# A nanobody against a DUF3263 domain-containing protein

The starting design was a nanobody (VHH) that set its CDR loops against a largely helical surface of a DUF3263 domain-containing protein from Microbacterium. All structures and shifts in binding described here were computed, and none was checked by experiment.

Target sequence, possibly one domain of the protein: MASWPAMPAPTPADLLDFERAHPRHNGSKEEKIIRELGIGPARYYQLLARVAASPEGMQHDPLTARRVRERGSRRLVA

Starting nanobody, numbered sequentially rather than by an antibody scheme: QVQLVESGGGLVQAEGSLRLSCLVSGDTFSRAILGWYRQAPGKQREFVARIFSSGNTFYADSVRGRFTISKDNSKKTLYLQMGSLQPEDTAVYYCRLAAYGEYWGQGTQVTVSS

Here is the predicted structure of the unmutated complex.
């Protein structure tokens, strides 16, 4: 088994639920992104940013979506 | 504030079936990522099954086709239907909830005799 062909793509809800559950980036979160969502961390954050700005994401979890958007609009936390 | 209580474990013969339940307190159940893990003696805790709030389900290869994860939002209960049980399935089974942080139950023992 060389890849994830059997794992469905995460939905907007799955991405926001995962971010709410694991809000801080660290090595443990990276491992969970791969194991639990079946995508790499770079792809995860790319998708998360899109979902957080989408109507579907804001309807599903407006607080988490706003937190993601605010983090993306700030420079690095000093 | 979130409490998880597993039940339904016990002793069963090989090829038998069991249904585990996990009752969850609090208001996060319906939107949580829920799962079952197990730990056999002398081994690390391992993933068994996961269900997202979307209804998407995932299984470890070792249980695919034999176990079914499901939930009932109105009862705030997560289930694991285990069929075709083998001695290698003997373990303490833990319920997991991830919604804001991770929460774990105390575990329920499943023992499969040959």
């Amino acid at each position: 088994m060389a890849s994830w062909p059997a794992m469905p793509a995460p939905t907007p809800a799955d991405l926001l639920d995962f971010e709410r559950a694991h809000p801080r980036h660290n090595g443990s979160k990276e491992e969970k992104i791969i194991r639990e969502l079946g995508i790499g961390p770079a792809r995860y954050y790319q998708l998360l940013a899109r979902v957080a700005a989408s109507p579907e994401g804001m309807q599903h979890d407006p607080l988490t979506a706003r937190r993601v958007r605010e983090r993306g609009s700030r420079r690095l936390v000093a | 504030q979130v409490q998880l209580v597993e039940s339904g474990g016990g002793l069963v013969q090989a090829e038998g079936s069991l249904r585990l339940s996990c009752l969850v307190s609090g208001d996060t159940f319906s939107r949580a990522i829920l799962g079952w893990y197990r730990q056999a003696p002398g081994k690390q805790r391992e993933f068994v099954a996961r269900i997202f709030s979307s209804g998407n389900t995932f299984y470890a290869d070792s249980v695919r086709g034999r176990f079914t994860i499901s939930k009932d939002n109105s009862k705030k209960t997560l289930y694991l239907q285990m069929g075709s049980l083998q001695p290698e399935d003997t373990a303490v089974y833990y319920c997991r909830l991830a919604a804001y942080g991770e929460y774990w139950g105390q575990g329920t023992q499943v023992t499969v005799s040959s």

In CDR1, Arg31 made a backbone hydrogen bond to the target's Arg20, and Ile33 rested on its Asp17 and Phe18. CDR2 spanned the target's Met7, Pro8, Asp14, Asp17, Glu36 and Leu37. CDR3 followed the target from Arg20 to His22 and formed salt bridges with its Lys32 and Glu36. Each candidate below was compared with its parent, the best design up to that point.

## CDR1 and CDR2 along the target's aspartates

With p.Ser53Asn in CDR2, the modelled complex seemed about as tightly bound as the parent. Serine had hydrogen-bonded to the target's Asp17, whereas asparagine only grazed it, suggesting that this bond contributed little. Serine was retained.

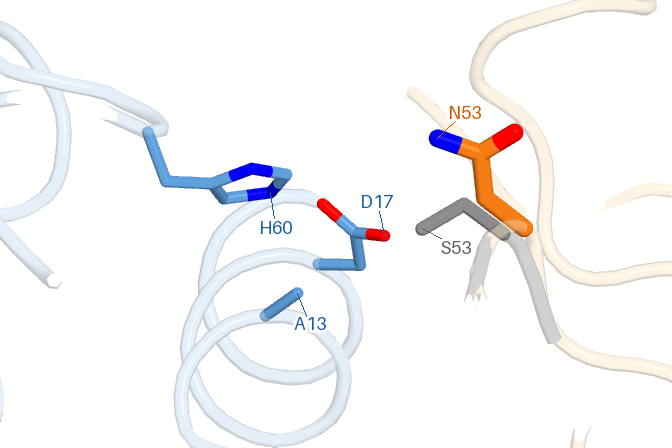
The p.Ser53Asn change beside target Asp17 and His60, with the old side chain gray, the new one orange and target residues blue. In every panel, a dashed line is a polar contact in that particular model; a bond that most other predictions lack is treated as absent in the text.

The CDR1 change p.Ile33Arg appeared highly detrimental to predicted binding. Isoleucine had lain against the target's Asp17 and Phe18, and the arginine candidate could not be placed reliably. Despite the nearby acid, a long, charged side chain probably fitted this spot poorly.

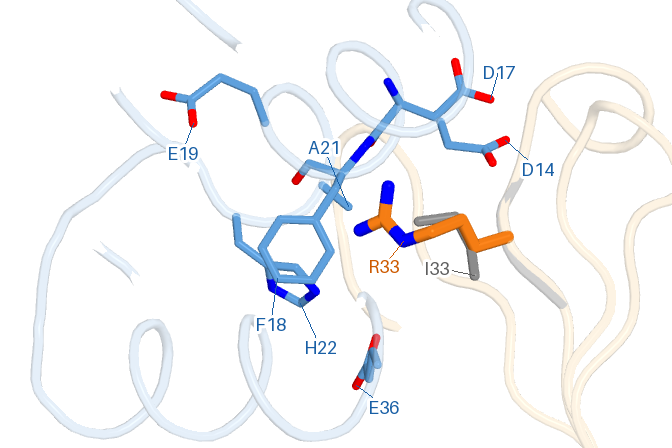
The p.Ile33Arg change laid onto the parent's pose, near target Asp17 and Phe18.

Carrying p.Phe52Asp in CDR2, the binder was predicted to bind far worse than the parent. The ring had covered the target's Asp14 and Leu37, and no dependable arrangement emerged without it. Aspartate presumably removed nonpolar surface while bringing like charge toward Asp14.

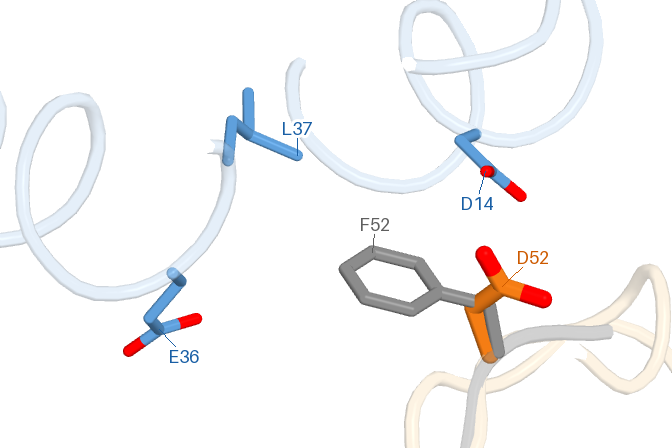
The p.Phe52Asp change overlaid on the parent's pose, with target Asp14, Glu36 and Leu37.

The computed effect of p.Arg31Asp in CDR1 was to reduce binding. The backbone hydrogen bond to the target's Arg20 survived, and positive charges no longer sat together, although no salt bridge appeared. These contacts did not explain the loss.

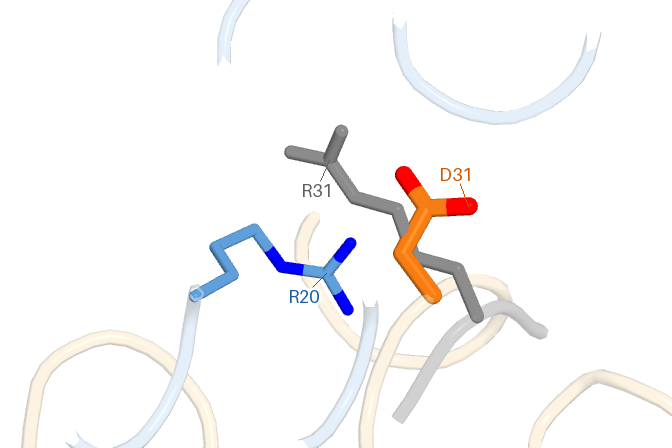
The p.Arg31Asp change beside target Arg20.

## CDR3 and the target's basic side chains

With p.Glu102Thr, the modelled complex seemed more loosely bound. Glutamate had leaned on the target's His22 and paired with its Lys32, despite lying near its Glu36. The shorter, neutral threonine held no steady contact. Backbone hydrogen bonds from binder Ala99 to target Arg20 and from binder Gly101 to target Ala21 also disappeared, suggesting that glutamate helped seat the loop.

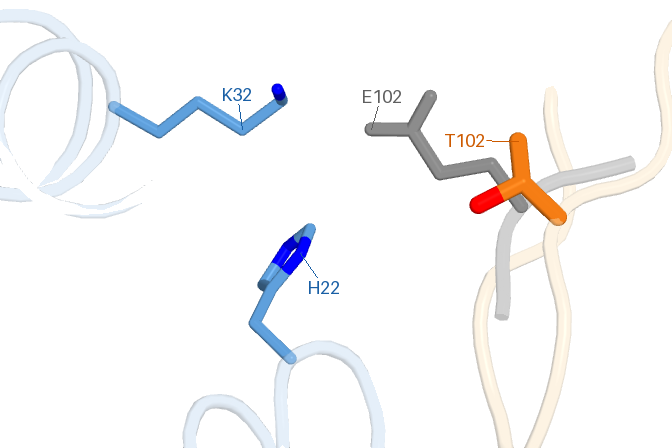
The p.Glu102Thr change with target His22 and Lys32.

The change p.Ala99Glu appeared beneficial to predicted binding and was carried forward. Alanine had made backbone hydrogen bonds to the target's Arg20 and Ala21; glutamate instead lay along Arg20 and formed a salt bridge with it. The binder's Tyr100 gained hydrogen bonds to the target's Arg20 backbone and Arg67, and binder Ser53 gained a backbone bond to target Asp17. Charge pairing plausibly drove the improvement, helped by these adjustments.

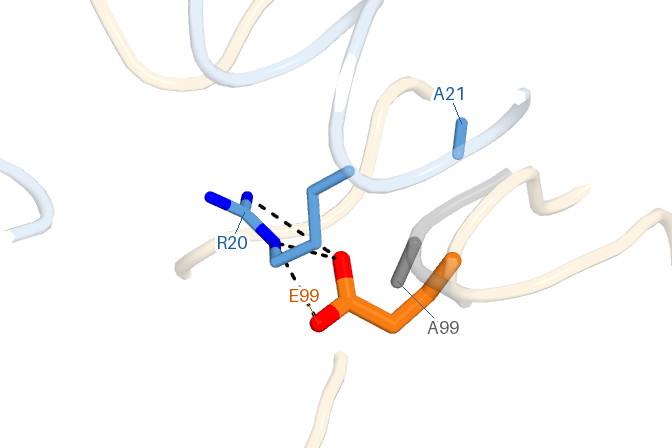
The p.Ala99Glu change with target Arg20 and Ala21.

## Around the target's Glu36 and its Asp17 to Ala21 stretch

Carrying p.Arg50Tyr in CDR2, the binder was expected to bind far worse than its new parent. Arginine had pressed against the target's Glu36 and formed a salt bridge there, while tyrosine left the placement uncertain. A rigid, neutral ring apparently could not stand in for the flexible, charged side chain.

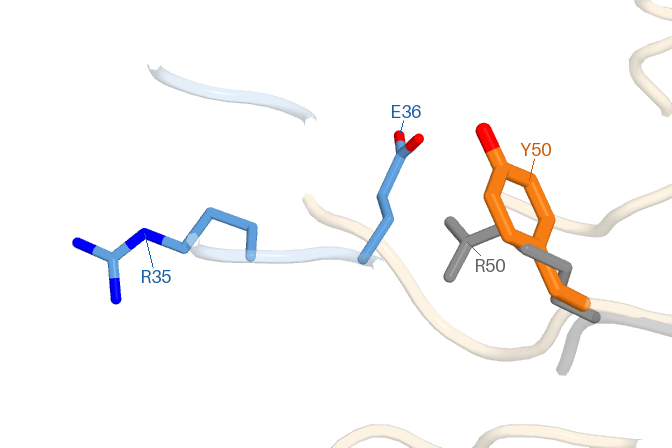
The p.Arg50Tyr change near target Arg35 and Glu36.

What p.Arg31Gly did to predicted binding was reduce it. Glycine kept the backbone bond to the target's Arg20, and binder Glu99 gained one with target Ala21, but binder Tyr100 lost its hydrogen bonds to target Arg20 and Arg67. Removing the CDR1 side chain may have altered how CDR3 settled.

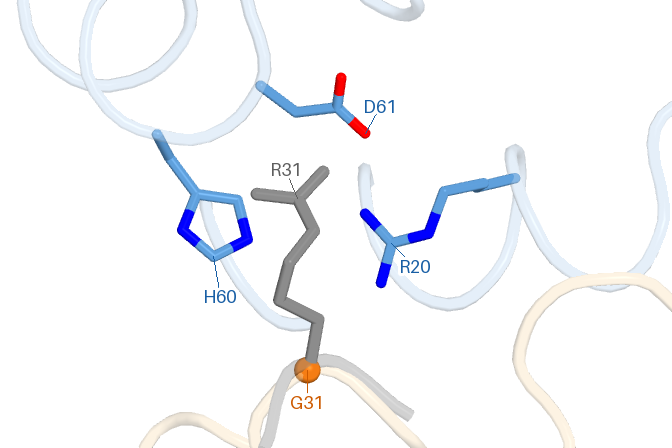
The p.Arg31Gly change with target Arg20, His60 and Asp61.

With p.Ile33Asn, the modelled complex seemed much more loosely bound. Asparagine still touched the target's Asp17 and hydrogen-bonded to its backbone, but gave up Phe18. The binder's Tyr100 and Gly101 lost their hydrogen bonds, and new contacts from its Tyr37, Phe47 and Arg50 did not compensate. Together with the arginine result, this suggested a need for compact, nonpolar bulk at position 33.

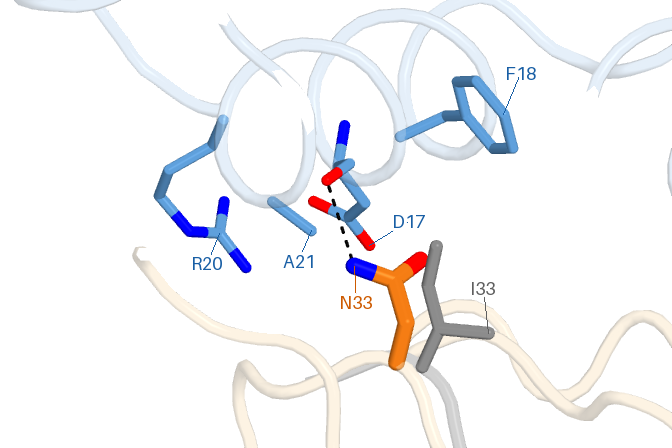
The p.Ile33Asn change among target Asp17, Phe18, Arg20 and Ala21.

The CDR3 change p.Gly101Ser appeared strongly detrimental to computed binding. Glycine had joined the target's Ala21 through a hydrogen bond between backbones, and the serine candidate had no trustworthy placement. Even a small side chain may have obstructed this close approach.

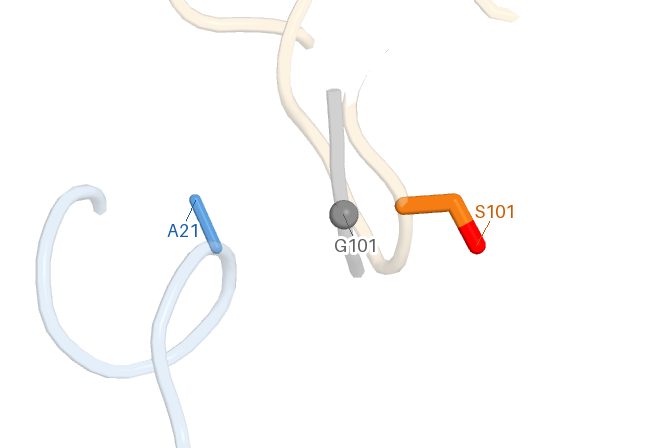
The p.Gly101Ser change beside target Ala21.

Carrying p.Gly101Val, the binder was predicted to bind much worse than the parent. Valine lost the bond to the target's Ala21 and made no lasting contact. Binder Tyr100 lost its hydrogen bonds and binder Arg96 its salt bridge to target Glu36, despite gains at the binder's Tyr37, Phe47 and Phe52. Both replacements pointed to a need for glycine's small size or backbone freedom.

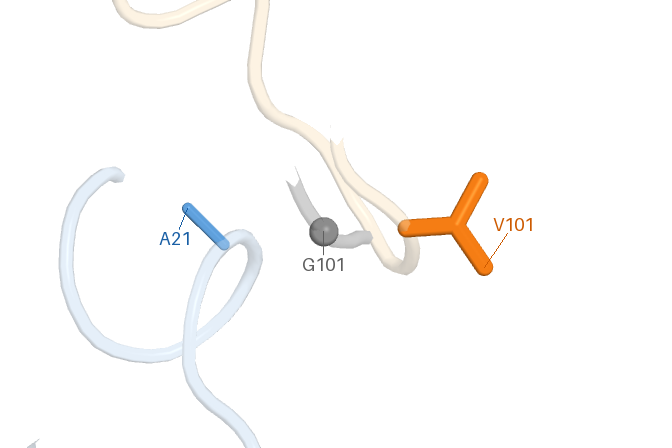
The p.Gly101Val change beside target Ala21.

## Aromatic and charged side chains across the loops

The predicted effect of p.Phe52Lys was to reduce binding sharply. Without the ring against the target's Asp14 and Leu37, no convincing complex emerged. Lysine could in principle have paired with Asp14, so the poor showing of both charges implicated the lost nonpolar packing.

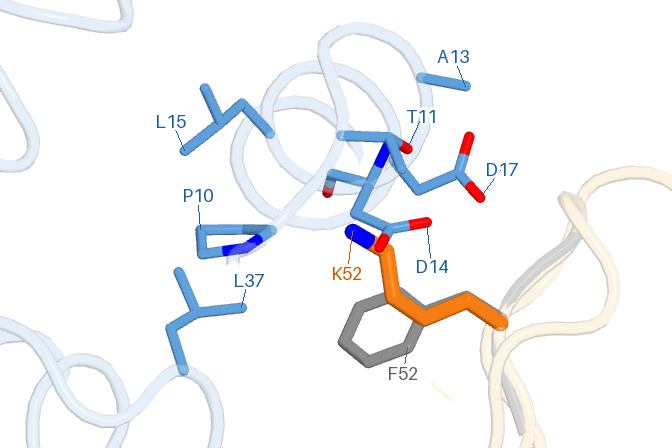
The p.Phe52Lys change superimposed on the parent's pose, near target Asp14, Asp17 and Leu37.

With p.Arg96His in CDR3, the modelled complex seemed less tightly bound. Histidine, shorter and mostly uncharged, offered no steady contact in place of the salt bridge to the target's Glu36. The binder's Tyr37 and Phe47 reached that glutamate, but its Arg50 no longer rested against it. Binder Glu99 also lost its salt bridge and binder Ser53 its backbone bond, suggesting that Arg96 supported the wider arrangement.

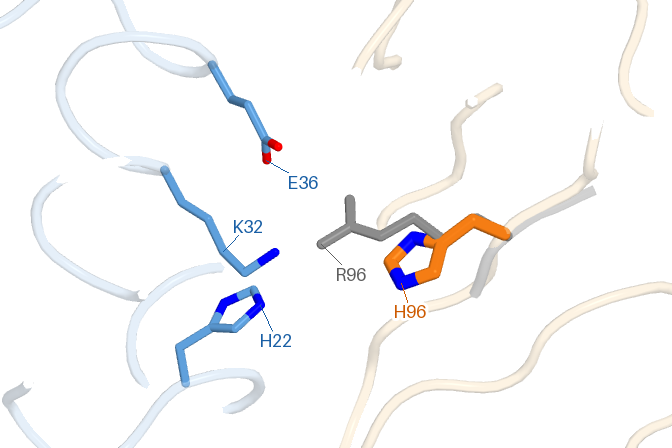
The p.Arg96His change with target His22, Lys32 and Glu36.

The change p.Glu102Gln appeared severely detrimental to predicted binding. Glutamate had engaged the target's His22 and Lys32, whereas the glutamine candidate could not be positioned with confidence. Glutamine keeps roughly the same shape but, like threonine, lacks the charge, so the salt bridge to Lys32 was probably important.

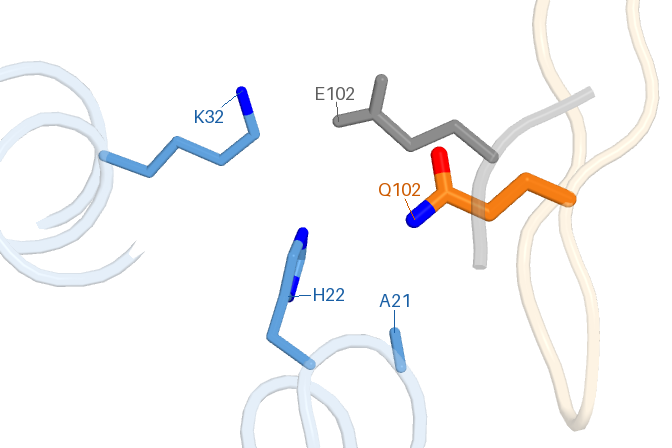
The p.Glu102Gln change with target Ala21, His22 and Lys32.

Carrying p.Arg31Asn, the binder was expected to bind far worse than the parent. The backbone bond to the target's Arg20 gave way to a glancing contact, the binder shifted, and its Glu102 came away from target His22. Since aspartate and glycine had also fared worse, arginine may have helped position the binder in a way its direct contacts did not reveal.

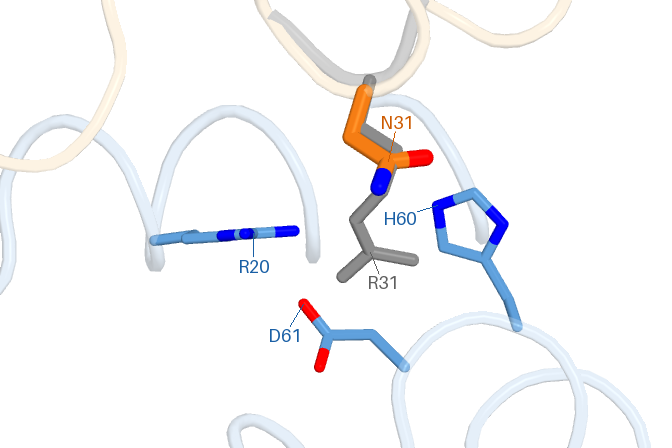
The p.Arg31Asn change with target Arg20, His60 and Asp61.

What p.Phe58Ile in CDR2 did to computed binding was weaken it. Isoleucine met the target's Met7 and Pro8 as phenylalanine had, while binder Tyr100 lost its hydrogen bond to target Arg67. The local contacts offered little explanation, though a broad ring may have covered this loop better.

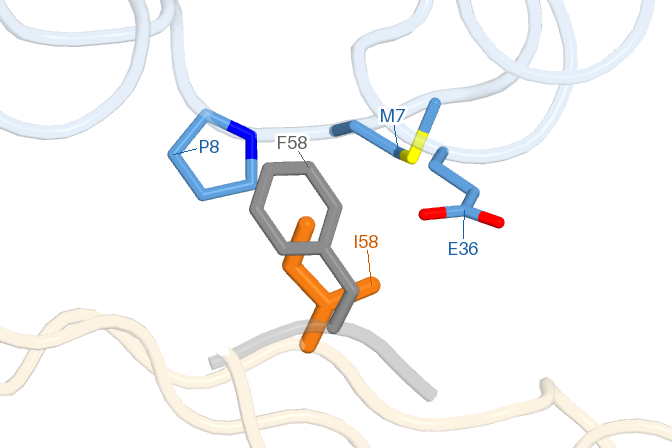
The p.Phe58Ile change with target Met7, Pro8 and Glu36.

With p.Tyr100Leu in CDR3, the modelled complex seemed far more loosely bound. Tyrosine had lain against the target's Arg20, shared a backbone hydrogen bond with it and hydrogen-bonded to its Arg67. Leucine left the binding geometry unresolved, possibly because it lacks the aromatic face and hydroxyl that suit arginine neighbours.

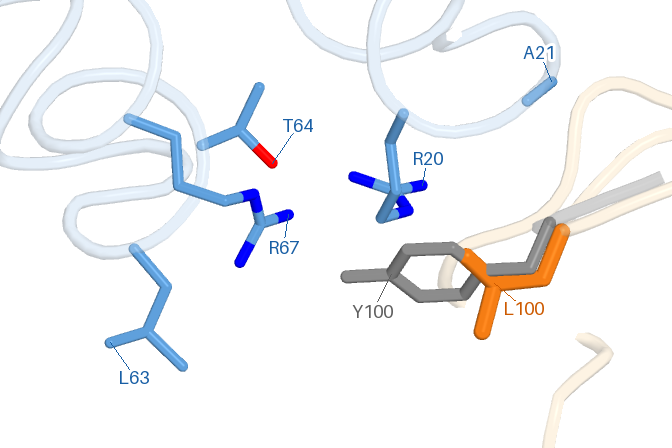
The p.Tyr100Leu change near target Arg20, Ala21 and Arg67.

## CDR2 beside the target's Asp14 to Phe18 stretch

The change p.Ser53Asp appeared beneficial to predicted binding and was kept alongside p.Ala99Glu. Aspartate surrendered serine's hydrogen bonds to the target's Asp17 and placed a like charge nearby, so its own contacts did not explain the gain. Elsewhere, the binder's framework residues Tyr37 and Phe47 engaged target Glu36, binder Asn56 bonded to the backbone of target Ala9, and binder Arg50 lost its salt bridge. A broader resettling may have helped, although the same framework contacts had appeared in poorer candidates.

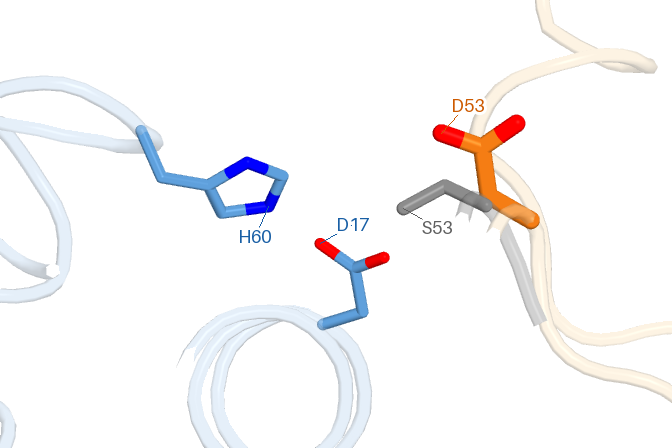
The p.Ser53Asp change with target Asp17 and His60.

Carrying p.Phe52Leu, the binder was predicted to bind far worse than this updated parent. The ring had by then contacted the target's Phe18 as well as Asp14 and Leu37, and leucine yielded no reliable placement. Hydrophobicity alone seemed insufficient; all the replacements here were consistent with a need for phenylalanine's size and flat shape.

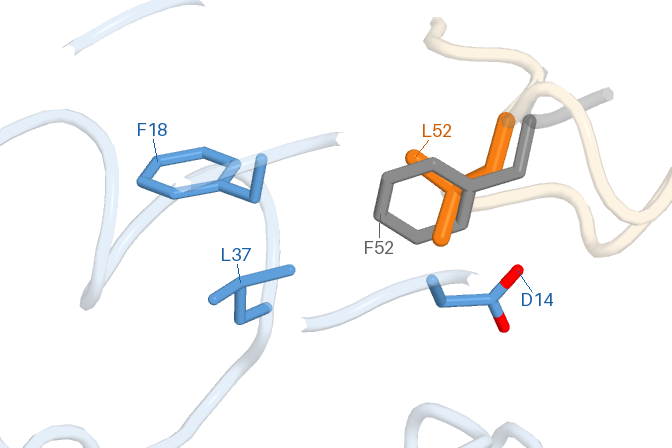
The p.Phe52Leu change laid onto the parent's pose, with target Asp14, Phe18 and Leu37.

## The interface as a whole

The best design combined p.Ser53Asp and p.Ala99Glu. It was predicted to bind far better than the start, with moderate confidence in its modelled interface.

Final sequence: QVQLVESGGGLVQAEGSLRLSCLVSGDTFSRAILGWYRQAPGKQREFVARIFDSGNTFYADSVRGRFTISKDNSKKTLYLQMGSLQPEDTAVYYCRLAEYGEYWGQGTQVTVSS

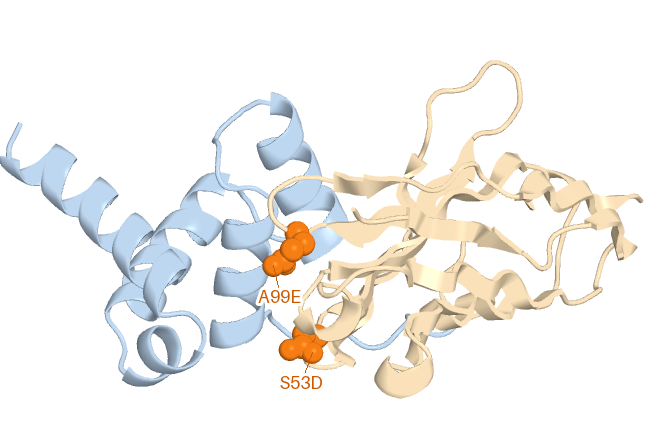
The whole final complex, with the target pale blue, the binder pale orange and the side chains changed by p.Ser53Asp and p.Ala99Glu as orange spheres.

The predictions favored a CDR3 that complemented the target's charges: binder Glu99 against Arg20, Glu102 against Lys32 and Arg96 against Glu36. They also favored glycine at binder position 101, where the backbone met the target's Ala21. Packing was best served by the binder's nonpolar Ile33 and aromatic Phe52 around target Phe18, its Phe58 beside target Met7, and its Tyr100 along target Arg20.

Arginine was preferred at binder positions 31 and 50. In the final model, the former made a salt bridge with the target's Asp17, and the latter lay against its Glu36 and bonded to that residue's backbone. Aspartate was preferred at binder position 53 despite the neighbouring acid, a caution against judging a change by nearby charges alone. The predictions argued against polar or charged replacements at binder positions 33 and 52, aliphatic substitutes for the interface rings, a side chain at 101, and removal of the charge at 96 or 102.